Q: The target is a DUF3211 domain-containing protein from Sulfolobaceae: MSQIPRVSYIIEKIEPMVINFRIEDENITVRIFLIPIAVYSQDINNITPIVRVVMAVDTDKPRLGELCNPAKMVSHRAFIPSINEVNEGGTVIKVNEKKFLLKLKITNINVYTDLRDELGNPCVNISWILLTTAE

The starting nanobody, numbered sequentially along its chain, is: QVQLVESGGGLVQAGGSLRLSCAASGFTSDNLWTHWYRQAPGKEREWVAAIDWLTGSTHYADSVKGRFTISRDNAKNTVYLQMNSLKPEDTAVYYCNVNERISPNAWAGYWGQGTQVTVSS

The two are predicted to dock like this:
Amino acid sequence: MSQIPRVSYIIEKIEPMVINFRIEDENITVRIFLIPIAVYSQDINNITPIVRVVMAVDTDKPRLGELCNPAKMVSHRAFIPSINEVNEGGTVIKVNEKKFLLKLKITNINVYTDLRDELGNPCVNISWILLTTAE
Amino acid sequence: QVQLVESGGGLVQAGGSLRLSCAASGFTSDNLWTHWYRQAPGKEREWVAAIDWLTGSTHYADSVKGRFTISRDNAKNTVYLQMNSLKPEDTAVYYCNVNERISPNAWAGYWGQGTQVTVSS
Repeated sequence: MSQIPRVSYIIEKIEPMVINFRIEDENITVRIFLIPIAVYSQDINNITPIVRVVMAVDTDKPRLGELCNPAKMVSHRAFIPSINEVNEGGTVIKVNEKKFLLKLKITNINVYTDLRDELGNPCVNISWILLTTAE
Repeated sequence: QVQLVESGGGLVQAGGSLRLSCAASGFTSDNLWTHWYRQAPGKEREWVAAIDWLTGSTHYADSVKGRFTISRDNAKNTVYLQMNSLKPEDTAVYYCNVNERISPNAWAGYWGQGTQVTVSS
């Protein structure tokens, strides 16, 4: 349990980060939503948000493959995509009268085109840093 | 905030043992896999072992089978790598990598800062 108090907040906007890229003639879209579930704050200029991430991976060429899990990722080729477009998105919350922007900085994307979910979408593993800035 | 802290590295004679720990905090889900990787100077990062937090299923690279054991302590949110019969070739920085399932095909990957293991002959 944190010694920093939990505070009330208002969610003003949730806009997904949208990443588009192409691997071997397949166009892939990743959408990442940041959903606040609690906020802690000790001073007006600094907050510690707790977020749940929702990620949707879509493809224009769905196909069957081996089911995705991290053990299979070890033995399958990972592609590091050339990013075509990024909409940075972000989630805006208000604590008292002050607004904060929550967004991601992507540090790595691995795509495993031979691993698929039941809908035929490719398997991804993404690393990021969560950034919080006052507006 | 997700945090991973590796510990337990050090200097050990060939044939000796060490136990590495990876303490995890800040996750909002139990749907996690933990991998250990290692990287020797001038070499590519090499996968060592993995454990599924939900099922307890374990997996090992051929080079460590029979010598290393990965395990989990549910009460401490910590994964261990027990390394026995150590060889000079096991000398490396060992990294904890945690993968959180966001959906069946979408995973979030997190890395610790690493712990040095040195095996002298």

A: All structures and outcomes here are computed predictions, with nothing measured in a lab.

Q: What does W107->A do in the binder's CDR3?

A: It ranks far worse, with no reliable pose. W107 lies against target N69, P70, M73 and N125, while its backbone hydrogen-bonds to V124 and I126. Alanine probably leaves too little side chain to anchor the loop.

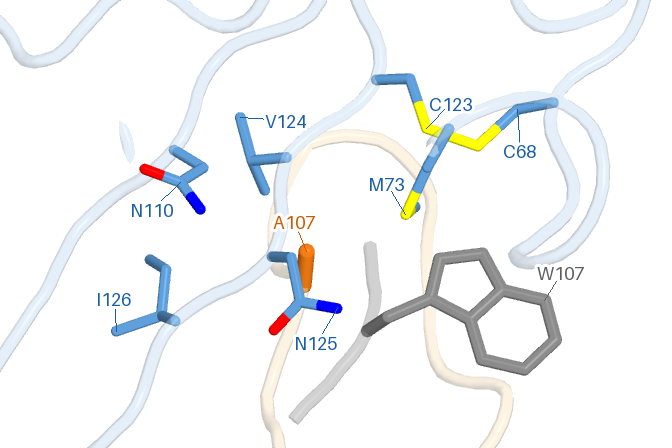
W107->A overlaid on the starting pose near target M73 and N125, with the old side chain gray, the new one orange and target residues blue. Each close-up shows one of several predicted models, with close polar atoms joined by dashes; the text follows the consensus of the predictions, so the two can differ.

Q: And N105->H, also in CDR3?

A: This heavily underperforms in silico, and its placement is uncertain. N105 touches target D117 and hydrogen-bonds to the backbones of P122 and V124. A ring may not fit where the small amide does.

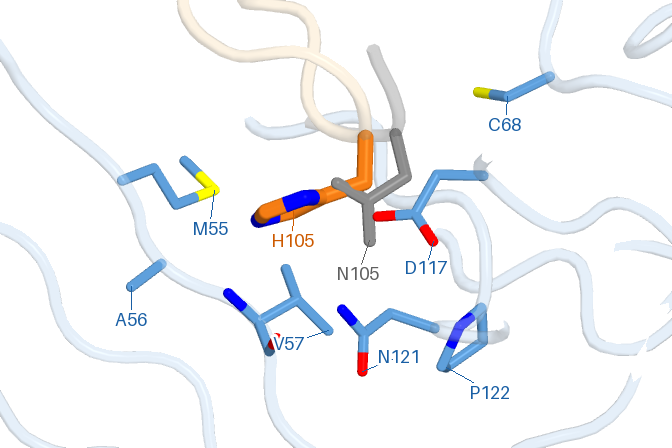
N105->H near target D117, N121 and P122.

Q: What about I102->V + N105->Y?

A: The pair ranks far worse, without a dependable pose. Valine shortens a CDR3 side chain resting on target V53, V54 and M55, while tyrosine removes the amide that reaches P122. Either could contribute.

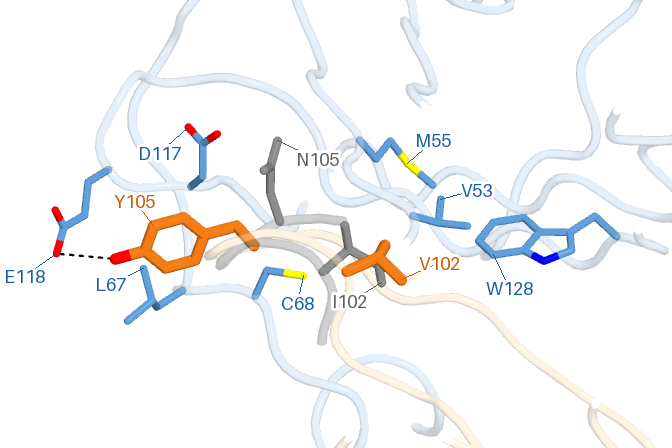
I102->V + N105->Y with target V53, M55 and D117.

Q: How does N99->Y + A106->Y fare?

A: It also ranks far worse and yields no trustworthy pose. In CDR3, N99 touches target P70 and hydrogen-bonds to N125, and A106 meets M55. Two large rings may crowd these sites.

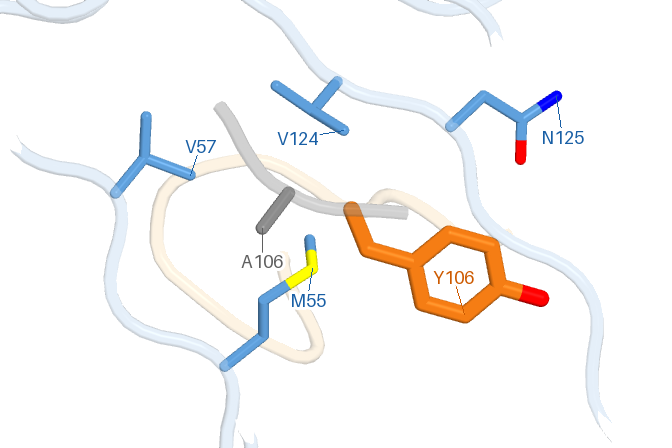
A106->Y near target M55 and V57.

Q: What happens with G109->E in CDR3?

A: It ranks better and becomes the parent, the design that further substitutions build on. Glycine offers only backbone hydrogen bonds, to target N125, I126 and S127. Glutamate keeps the I126 pairing and adds side-chain bonds to N125 and S127, which likely explains the gain.

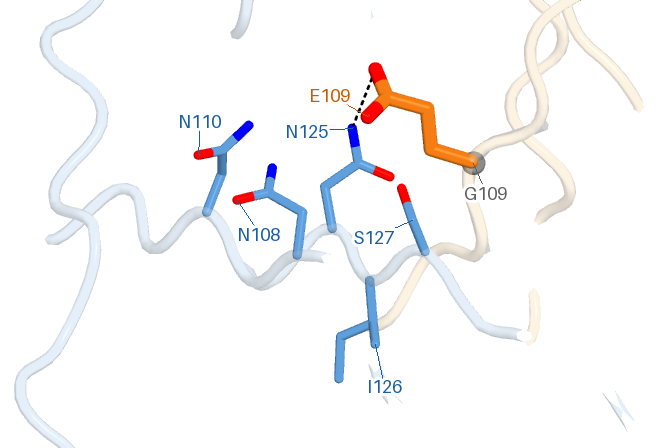
G109->E beside target N125, I126 and S127.

Q: And I102->V + S103->T?

A: This underperforms the parent. Valine still meets target V53, V54 and M55, threonine only grazes M55 as serine did, and binder N105 gains contact with V57. The contacts don't explain the drop.

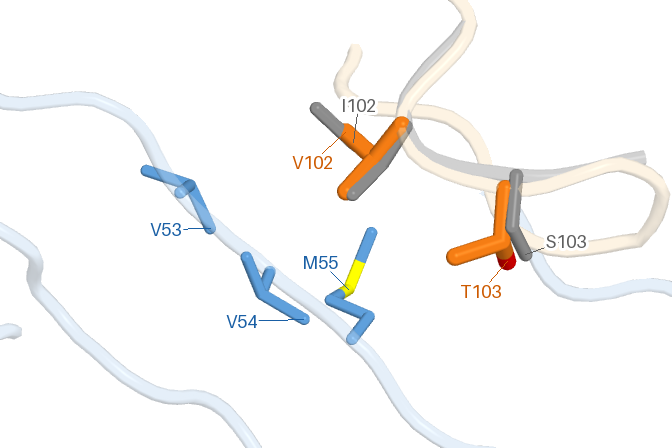
I102->V + S103->T along target V53, V54 and M55.

Q: What does W107->F do?

A: It outperforms the parent in silico and is kept. Phenylalanine preserves the backbone pairing and the contacts with target P70, M73 and N125, and adds C68 and C123. Given the alanine result, this site seems to need a sizable hydrophobic group, with the smaller ring seating better.

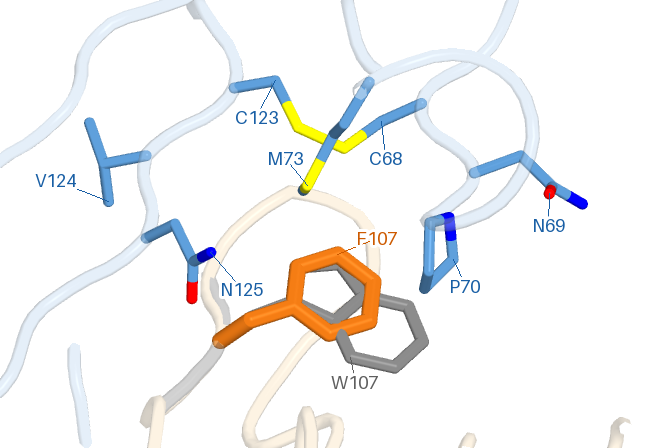
W107->F among target C68, P70, M73 and C123.

Q: How about N105->Y + Y110->L?

A: The design ranks far worse, with no credible pose. The parent's N105 fits against target C68, D117 and P122, whereas Y110, in CDR3, only brushes W128. I suspect position 105, where histidine alone is already costly.

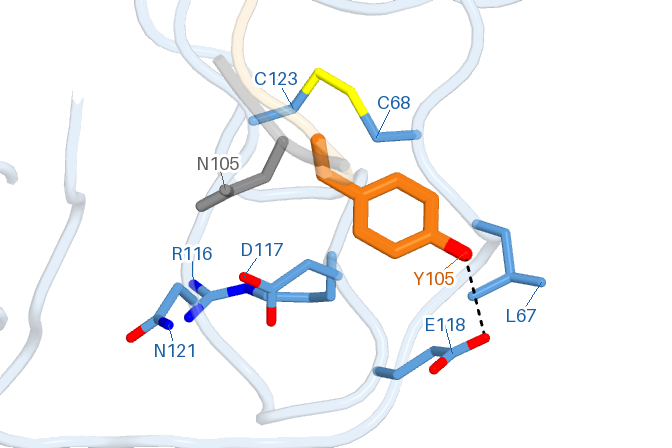
N105->Y near target C68, D117 and N121.

Q: And W33->V + I102->V?

A: It ranks worse. In CDR1, W33 covers target N69, P70 and A71, but valine reaches only P70. V102 trades V54 for V53, and binder S103 gains a hydrogen bond to M55's backbone. Reduced coverage of the target helix is a plausible cause, though neither substitution is isolated.

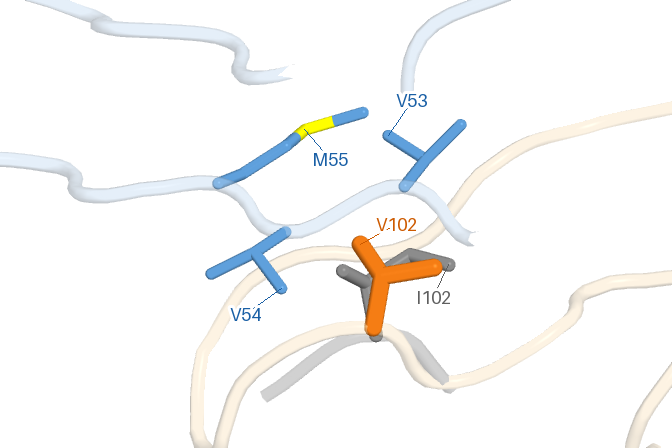
I102->V beside target V53, V54 and M55.

Q: What comes of I102->F + A108->L?

A: It underperforms by a wide margin. F102 leaves target V54 and M55 for V53, while leucine, in CDR3, spreads beyond alanine's W128 contact to V53, M55 and I126. The two enlarged side chains may compete for one hydrophobic patch.

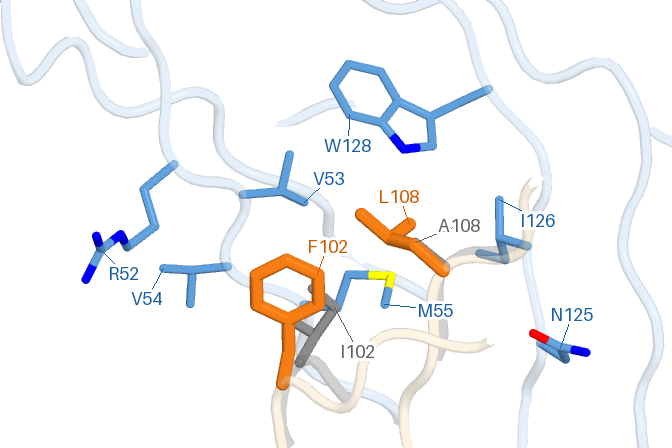
I102->F + A108->L around target V53, M55 and W128.

Q: What about H59->Y + A106->V?

A: This pair ranks better and forms the new parent. Tyrosine, in CDR2, rests on target A71 as histidine did, and V106 extends from M55 to V57. That modest hydrophobic growth may outweigh contacts lost by binder W33 and I102, but the credit could belong to either substitution.

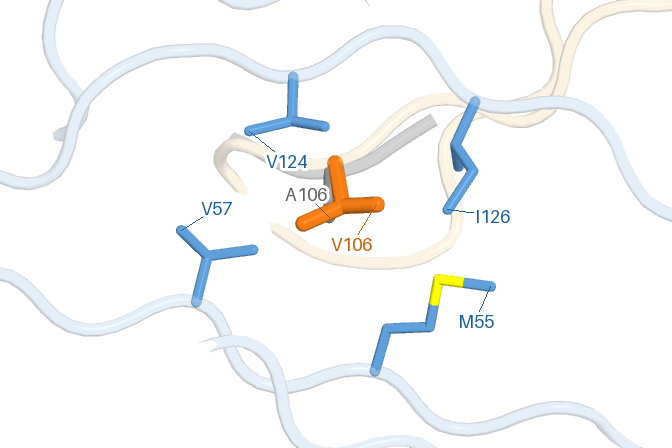
A106->V against target M55 and V57.

Q: And H35->M + A108->I?

A: It underperforms in silico. Methionine keeps CDR1's contact with target P70, and isoleucine keeps the one with W128. Despite some gains elsewhere, binder E109 loses its hydrogen bond to target N125, perhaps because its branched neighbor disturbs the loop.

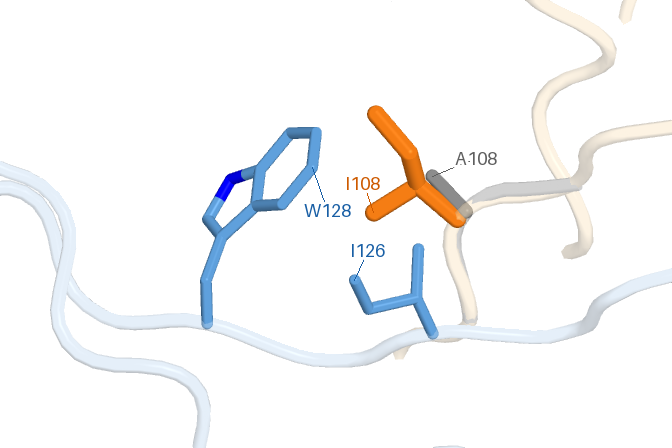
A108->I beside target I126 and W128.

Q: How does S103->T + A108->Q do?

A: It ranks far worse. Position 103 still just skims target M55, and glutamine meets W128 as alanine does, so the contacts offer no explanation. Every enlargement of 108 so far ranks worse, though always alongside another substitution.

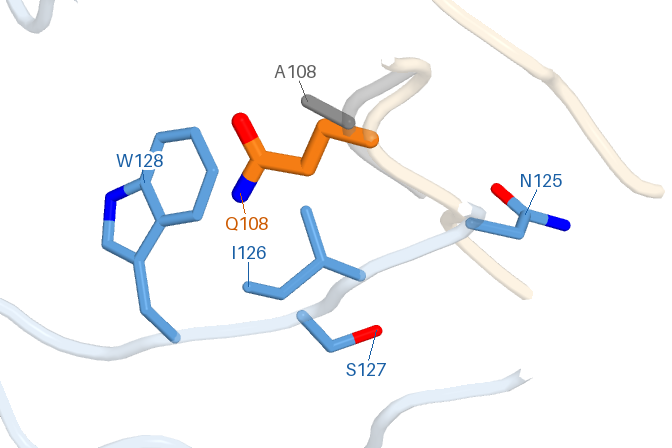
A108->Q near target I126, S127 and W128.

Q: And N99->D + Y110->M?

A: This severely underperforms the parent. Aspartate retains asparagine's contacts with target P70 and N125, while methionine loses tyrosine's light touch on W128. A new negative charge within the interface, possibly near binder E109, could be the cost.

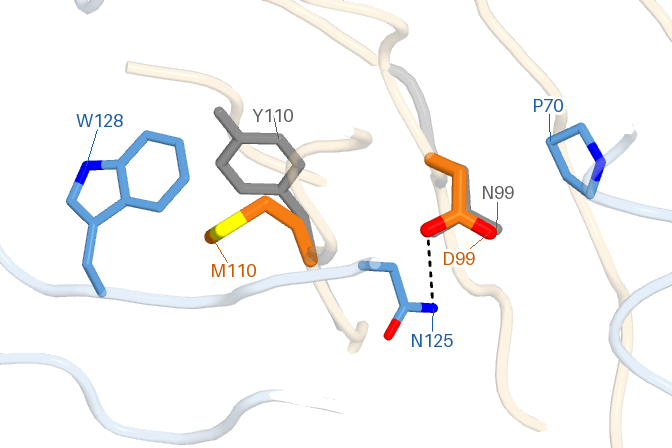
N99->D + Y110->M with target P70, N125 and W128.

Q: What does A108->G + E109->D do?

A: It outperforms the parent and is carried forward. Glycine retains only faint contact with target I126 and W128, and binder Y110 now settles against W128. Aspartate keeps the I126 pairing and hydrogen-bonds to S127, while the bonds from binder 99 and 109 to N125 disappear. The smaller residues may together let the loop lie closer to the target strand.

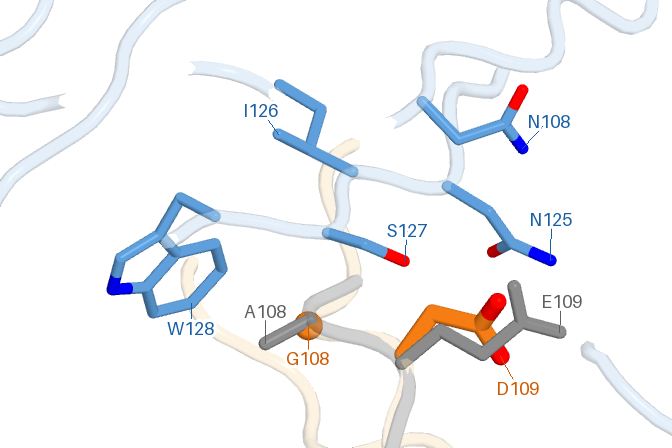
A108->G + E109->D along target N125, I126, S127 and W128.

Q: And Y59->R + S103->R?

A: It ranks worse. R59 keeps the contact with target A71 and adds hydrogen bonds to its backbone and to S75, while R103 bonds to M55's backbone. However, the pose shifts, and binder W33 loses its bond to N69 and Y110 its contact with W128. The new bonds apparently don't compensate.

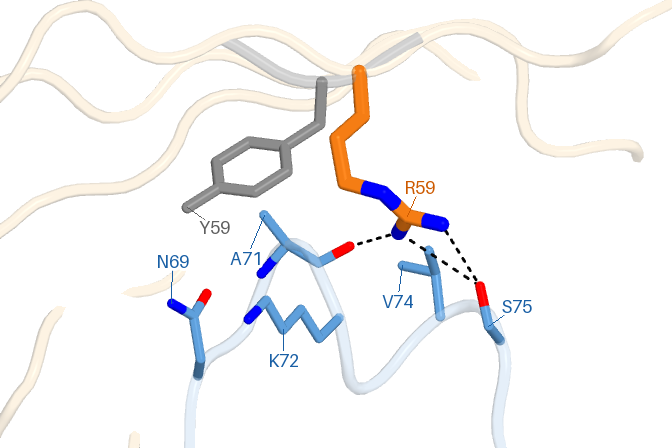
Y59->R near target A71 and S75.

Q: Which design is best overall?

A: The one carrying H59->Y + A106->V + W107->F + A108->G + G109->D ranks far better than the start, with a confidently predicted interface: QVQLVESGGGLVQAGGSLRLSCAASGFTSDNLWTHWYRQAPGKEREWVAAIDWLTGSTYYADSVKGRFTISRDNAKNTVYLQMNSLKPEDTAVYYCNVNERISPNVFGDYWGQGTQVTVSS

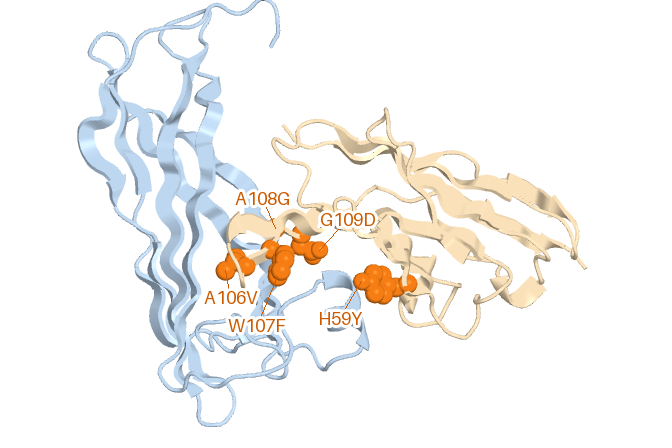
The final complex, target pale blue and binder pale orange, with side chains that differ from the start as orange spheres.

Q: What does this target want from a binder?

A: The predictions favor a CDR3 whose backbone pairs with target V124 and I126 through binder positions 105, 107 and 109. The clearest side-chain preferences are asparagine at 105, phenylalanine at 107 against target C68, P70 and M73, and an acidic residue at 109 reaching S127.

Paired substitutions more tentatively favor neutral asparagine at 99, isoleucine at 102 and valine at 106 over target M55, and glycine at 108 with Y110 on W128. Binder W33, H35, W47 and Y59 cover the target helix at P70, A71 and V74.

The predictions argue against alanine at 107 and rings at 105 and, less certainly, against bulk at 108, shrinking W33, or arginines at 59 and 103.